# Editing a nanobody against a DUF1292 protein

The target is a bacterial DUF1292 domain-containing protein. The site spans a helix, strands and a loop, and is rich in acidic residues and tyrosines.

Target sequence: MANENKKFVLCIENKDCDDLEIRKVYLVVPDLESEADGYLRIIDESGEDYLYPNSYFIPLQLSDEIKEVLSVSK

Starting nanobody: EVQLVESGGGLVQAGGSLRLSCAASGFTVRYNPMGWYRQAPGKQRVVVASINHYGTTNYPDSVKGRFTISRDNAKNTVYLQMNSLKPEDTAVYYCAKIKQKMTSVAHWGQGTQVTVSS

The two are predicted to dock like this:
């Protein structure tokens, strides 16, 4: 599977968002409009996307092997 | 700090209309699920309108076709338009910020009384 363009973030904060898990890695869905307003669109284990403040995350640079393991397929 | 301030409640005759407003601060209404709930005396607080992070709305059958939730993202404000009001709609109405997965309410407003006279 090709996953070179996927972006992952580490959750470091869940104030008022306890459905978000600290130290969990999330896949980012690109959304320039929300990003300009300070929100990241992320995918959880169900494959659904949700919007949280970008300050709750740190970007990760991961190898393609790690990205493949973390990717939700089907 | 999240704050939700409702306004627009009051006394209205049956068959009338009323528009509730909820001014939000501390978060962006556009990106968060929001809802309107109501609580009649002696009853549980129940949802009467919701809007998810995609903008999709949902209503229980008891108000469907009569109530409309909307938002003004520029004013960071949520509305509930209530038409064809009935005495059974008499309740305290609450604005709510709902968690992204819509499992529970994250923050409640203080509530505004709506009274529908026959």
């Amino acid at each position: 599977m090709a996953n070179e363009n996927k972006k992952f973030v580490l959750c470091i904060e869940n104030k008022d968002c306890d459905d978000l898990e600290i130290r969990k890695v999330y896949l980012v869905v690109p959304d320039l409009e929300s990003e300009a307003d300070g929100y990241l669109r992320i995918i959880d284990e169900s494959g659904e996307d949700y919007l949280y403040p970008n300050s709750y995350f740190i970007p990760l640079q991961l190898s393609d092997e790690i990205k493949e393991v973390l990717s939700v397929s089907k | 700090e999240v704050q939700l301030v409702e306004s627009g409640g009051g006394l209205v005759q049956a068959g009338g209309s009323l528009r509730l407003s909820c001014a939000a601060s501390g978060f962006t209404v556009r990106y968060n699920p929001m809802g309107w709930y109501r609580q009649a005396p002696g009853k549980q607080r129940v949802v009467v309108a919701s809007i998810n992070h995609y903008g999709t709305t949902n209503y229980p059958d008891s108000v469907k076709g009569r109530f409309t939730i909307s938002r003004d993202n520029a004013k960071n404000t949520v509305y509930l338009q209530m038409n064809s009001l009935k005495p059974e709609d008499t309740a305290v109405y609450y604005c709510a910020k709902i968690k992204q997965k819509m499992t529970s309410v994250a923050h409640w407003g203080q509530g505004t009384q709506v009274t529908v006279s026959s």

All structures and outcomes here are computed predictions, untested by experiment. Numbering is sequential along each chain. Edited residues are always the binder's, and CDR1 to CDR3 are its binding loops.

## Tyrosine 31 to histidine

In CDR1, Tyr31 rests against target Ser34, Asp37, Tyr39 and Leu51 and hydrogen-bonds to Asp37. How does a smaller ring fare?

Prediction: Computed binding goes down, and the starting design stays. The mutant has no reliable placement, perhaps because histidine cannot span the patch.

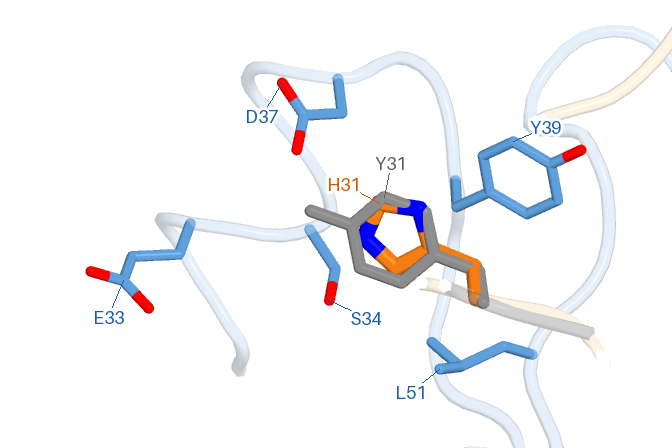
Tyrosine 31 (gray, old) to histidine (orange, new), near target Ser34, Asp37, Tyr39 and Leu51 (blue). Only one of the repeated predictions is pictured each time, with dashes for its possible hydrogen bonds; the text counts only contacts that most of the models share.

## Threonine 28 to leucine, glutamine 100 to proline

Thr28 in CDR1 touches target Tyr39. Gln100 in CDR3 lies along target Tyr50, Leu51 and Tyr52, hydrogen-bonding to Leu51's backbone. What do nonpolar replacements do?

Prediction: The modelled interface improves, and both edits carry forward. Leu28 adds contact with target Asp37 and a backbone hydrogen bond to Tyr39, while Pro100 meets target Cys17 and Tyr52. Binder His107 gains a hydrogen bond to target Asp16. This mutant cannot separate the edits' effects.

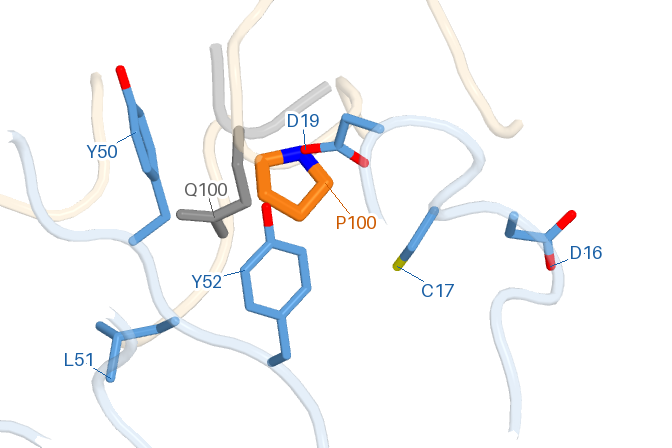
Glutamine 100 to proline, near target Cys17, Leu51 and Tyr52.

## Tyrosine 31 to asparagine

Tyr31 keeps its contacts and now also hydrogen-bonds to target Glu33's backbone. What happens with a small amide?

Prediction: Computed binding falls steeply, and the edit is dropped. No dependable arrangement emerges, suggesting that hydrogen-bonding ability cannot replace the ring.

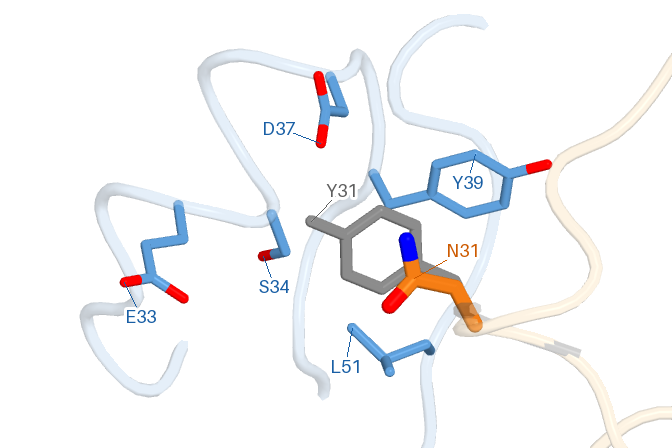
Tyrosine 31 to asparagine, laid onto the earlier design's pose, near target Asp37 and Tyr39.

## Histidine 53 to threonine, histidine 107 to tyrosine

His53 in CDR2 touches target Leu51 and hydrogen-bonds to Asp49's backbone. His107 in CDR3 hydrogen-bonds to target Asp16. What follows from replacing both?

Prediction: Computed binding holds about level, so the best design so far stays. Thr53 keeps only the Leu51 contact, Tyr107 preserves the Asp16 bond, and binder Tyr54 gains one to target Arg41. Losses and gains may cancel.

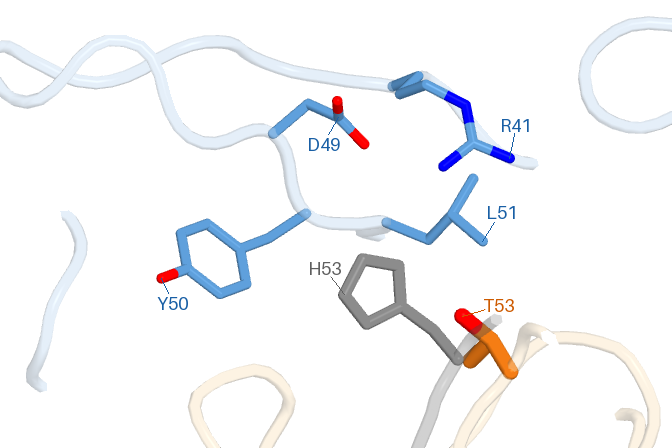
Histidine 53 to threonine, near target Asp49 and Leu51.

## Tyrosine 54 to tryptophan, lysine 101 to tyrosine

Tyr54 in CDR2 hydrogen-bonds to target Asp49. Lys101 in CDR3 touches target Asp19 and Tyr50 and forms a salt bridge with Asp44. How do bulkier side chains fare?

Prediction: The pair is predicted to weaken binding greatly and is discarded. Placement becomes uncertain, plausibly through loss of the hydroxyl and the positive charge.

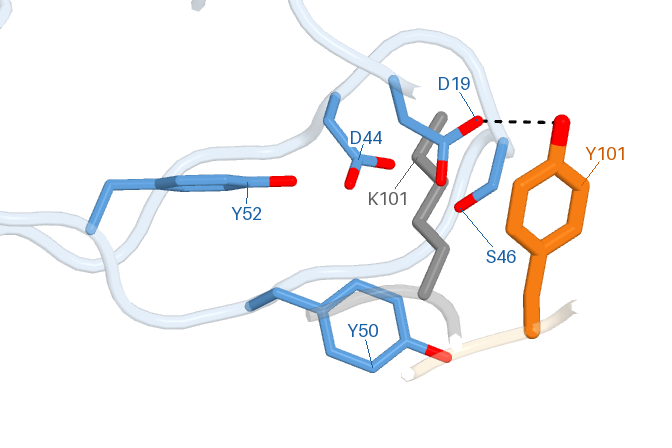
Lysine 101 to tyrosine, near target Asp19, Asp44 and Tyr50.

## Arginine 30 to glutamate, histidine 53 to valine

Arg30 in CDR1 forms a salt bridge with target Glu33, and His53 bonds to target Asp49's backbone. What does a charge reversal do alongside valine?

Prediction: The modelled interface deteriorates badly, and neither edit stays. There is no trustworthy pose to inspect, but repulsion from Glu33 may contribute.

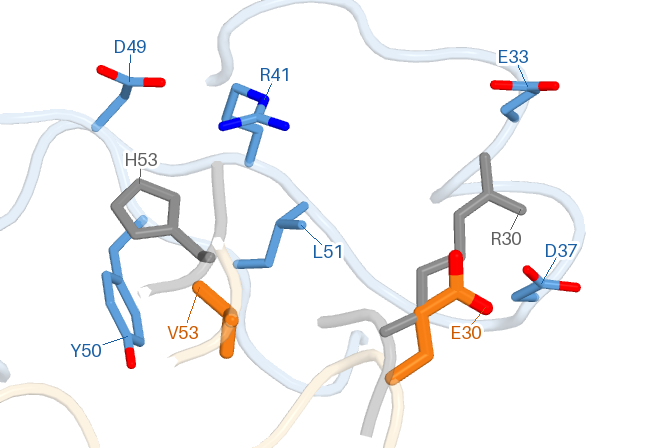
Arginine 30 to glutamate and histidine 53 to valine, near target Glu33 and Asp49.

## Histidine 53 to serine, proline 100 to glycine

His53 meets target Asp49 and Leu51, while Pro100 touches target Cys17 and Tyr52. What if both shrink?

Prediction: Computed binding drops sharply, and the pair is set aside. The binder finds no convincing position, possibly because contact surface is lost and glycine loosens CDR3.

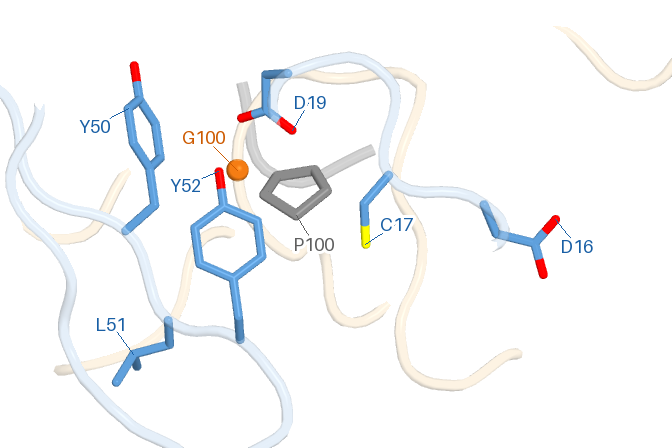
Proline 100 to glycine, near target Cys17 and Tyr52.

## Leucine 28 to methionine, lysine 99 to asparagine

Leu28 sits against target Asp37 and Tyr39. Lys99 in CDR3 forms a salt bridge with target Asp18. How do a flexible chain and a neutral amide compare?

Prediction: The pair is predicted to strengthen binding and becomes the best design so far. Met28 keeps leucine's contacts, while Asn99 hydrogen-bonds to target Asp18 and touches Asp19. Binder Lys97, Lys101 and Ser104 gain polar links to target Asp16, Asp19 and Asp18, respectively. CDR3 may fit this acidic loop better, though neither edit is tested alone.

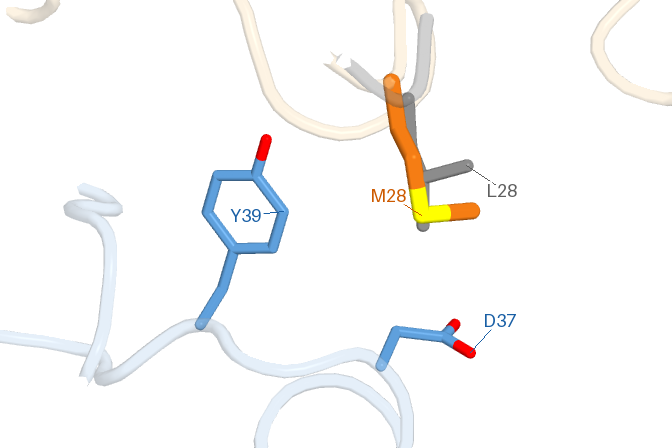
Leucine 28 to methionine, near target Asp37 and Tyr39.

## Arginine 30 to tyrosine

Arg30 still pairs with target Glu33. What does an uncharged ring do here?

Prediction: Computed binding goes down, so arginine stays. Tyr30 makes no lasting target contact, which points to the lost salt bridge.

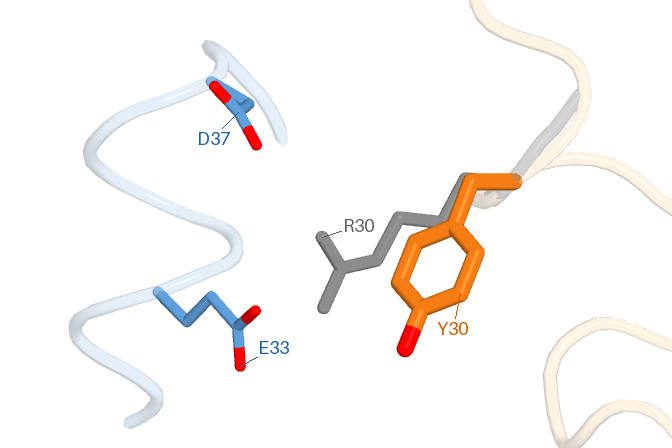
Arginine 30 to tyrosine, near target Glu33 and Asp37.

## Tyrosine 31 to valine, proline 100 to threonine

Tyr31 spans target Ser34, Asp37, Tyr39 and Leu51, and Pro100 touches target Cys17, Asp19 and Tyr52. How do short, branched residues fare?

Prediction: The modelled interface deteriorates severely, and both edits are dropped. The pose is unresolved, as in the other Tyr31 mutants, so the missing ring probably contributes.

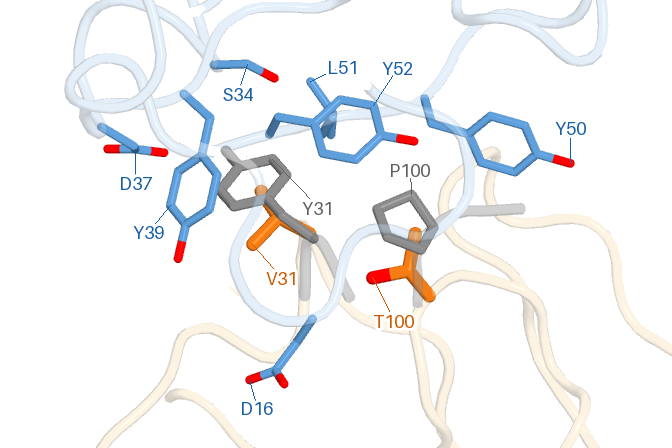
Tyrosine 31 to valine and proline 100 to threonine, near target Asp37, Tyr39 and Tyr52.

## Arginine 30 to serine, asparagine 32 to leucine

Arg30 pairs with target Glu33, and Asn32, also in CDR1, hydrogen-bonds to target Tyr39. What comes of changing both?

Prediction: Computed binding goes far down, and neither edit is kept. Ser30 has no consistent partner, and Leu32 touches Tyr39 without a hydrogen bond. The polar losses may add up.

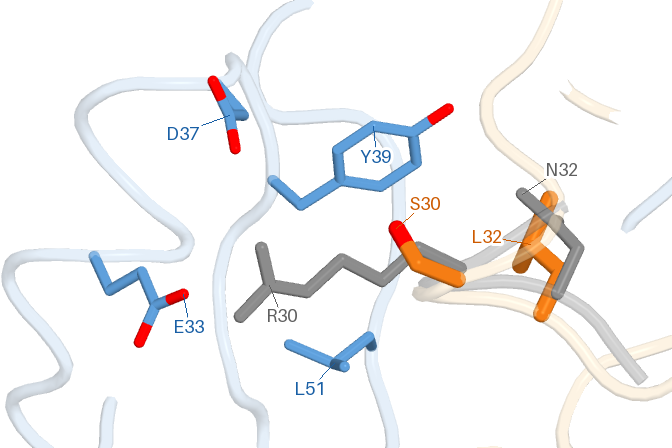
Arginine 30 to serine and asparagine 32 to leucine, near target Glu33 and Tyr39.

## Serine 104 to arginine

Ser104 in CDR3 hydrogen-bonds to target Asp18. What does a positive charge do here?

Prediction: The edit is predicted to weaken binding, so serine stays. Arg104 forms a salt bridge with Asp18 and binder Tyr54 bonds to target Arg41, but binder Asn99 loses touch with target Asp19. The added bulk may disturb CDR3's fit.

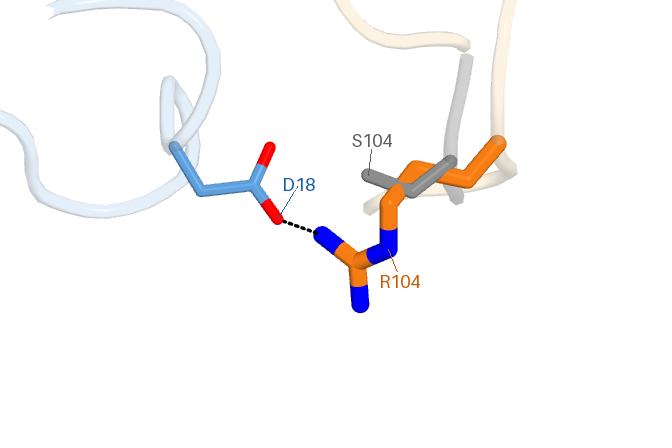
Serine 104 to arginine, near target Asp18.

## Tyrosine 54 to tryptophan

Tyr54 hydrogen-bonds to target Asp49. How does tryptophan fare on its own?

Prediction: The modelled interface deteriorates, and tyrosine stays. Trp54 leans on target Arg41, which apparently does not repay the lost bond.

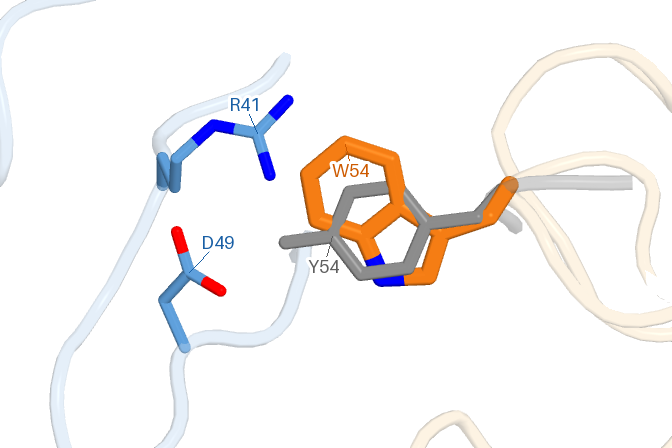
Tyrosine 54 to tryptophan, near target Arg41 and Asp49.

## Lysine 97 to leucine, lysine 101 to asparagine

These CDR3 lysines form salt bridges with target Asp16 and Asp44, respectively. What if both become neutral?

Prediction: Computed binding falls heavily, and both lysines stay. The mutant cannot be placed reliably, plausibly because attraction to the acidic site is reduced.

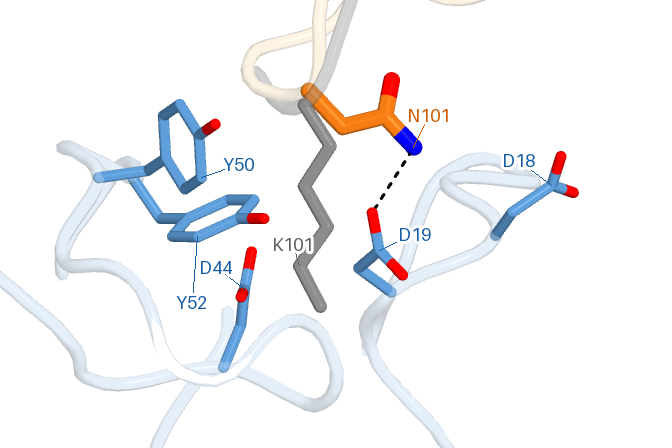
Lysine 101 to asparagine, near target Asp19, Asp44 and Tyr50.

## Proline 100 to glutamine

Pro100 touches target Cys17, Asp19 and Tyr52. How does the starting residue compare in this setting?

Prediction: Computed binding goes up, and the edit carries forward. Gln100 again lies along target Tyr50 to Tyr52 and bonds to Leu51's backbone, while its own backbone bonds to target Asp19. These gains seem to outweigh lost contacts between binder His53 and target Leu51, and binder Lys97 and target Asp16. The earlier gain with proline may therefore have come from Leu28.

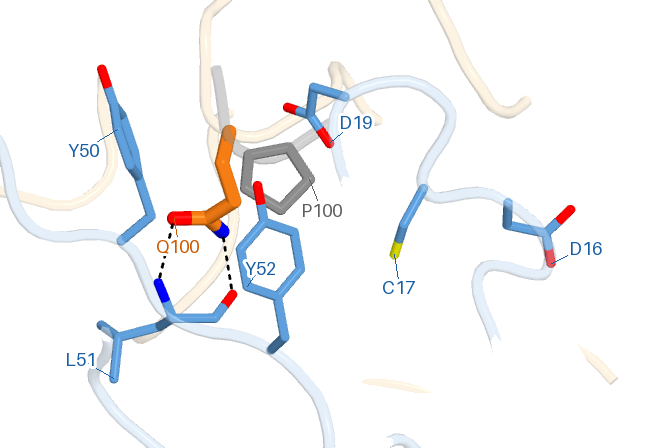
Proline 100 to glutamine, near target Asp19, Tyr50, Leu51 and Tyr52.

## Arginine 30 to tyrosine, glutamine 100 to methionine

Arg30 pairs with target Glu33, and Gln100 bonds to target Asp19 and Leu51. What do less polar residues do?

Prediction: The pair is predicted to weaken binding greatly and is dropped. No clear pose emerges. Tyr30 alone costs less in an earlier design, so losing glutamine's amide probably adds harm.

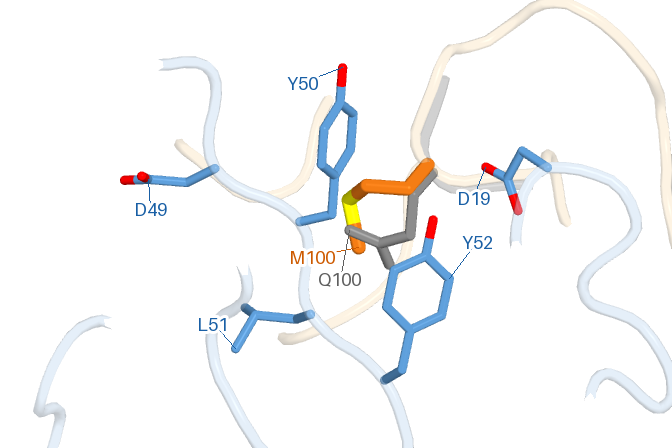
Glutamine 100 to methionine, near target Tyr50, Leu51 and Tyr52.

## Lysine 101 to valine

Lys101 forms a salt bridge with target Asp44 and contacts Asp19 and Tyr50. What happens with a short hydrocarbon side chain?

Prediction: The modelled interface deteriorates sharply, so lysine stays. Val101 keeps the other contacts, including the backbone bond to Asp19, leaving the missing salt bridge as the likely cause.

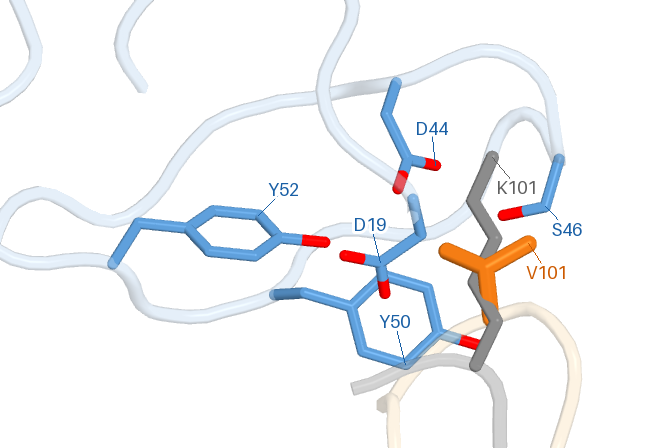
Lysine 101 to valine, near target Asp19, Asp44 and Tyr50.

## Threonine 28 to methionine and lysine 99 to asparagine, overall

The best design differs from the start by these edits alone. Its predicted binding is far stronger, and its interface is modelled with moderate confidence.

Final sequence: EVQLVESGGGLVQAGGSLRLSCAASGFMVRYNPMGWYRQAPGKQRVVVASINHYGTTNYPDSVKGRFTISRDNAKNTVYLQMNSLKPEDTAVYYCAKINQKMTSVAHWGQGTQVTVSS

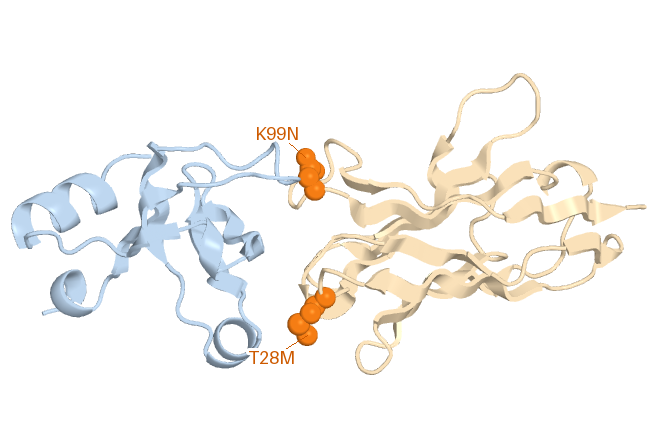
The final complex, with the target pale blue, the binder pale orange, and binder Met28 and Asn99 as orange spheres.

## What this target wants

In CDR1, the predictions favor tyrosine at 31 between the target's helix and strands, arginine at 30 facing target Glu33, and probably a long nonpolar residue at 28 and an amide at 32 beside target Tyr39. In CDR2, they favor tyrosine at 54 for target Asp49.

In CDR3, they favor lysine at 101 reaching target Asp44, glutamine at 100 bonding to the target's strand backbone, and compact polar residues at 104 and probably 99 beside target Asp18.

The predictions argue against shrinking position 31, removing the charge at 30 or 101, or enlarging 54 or 104. Even on this acidic surface, positive charge appears to help only where the side chain fits.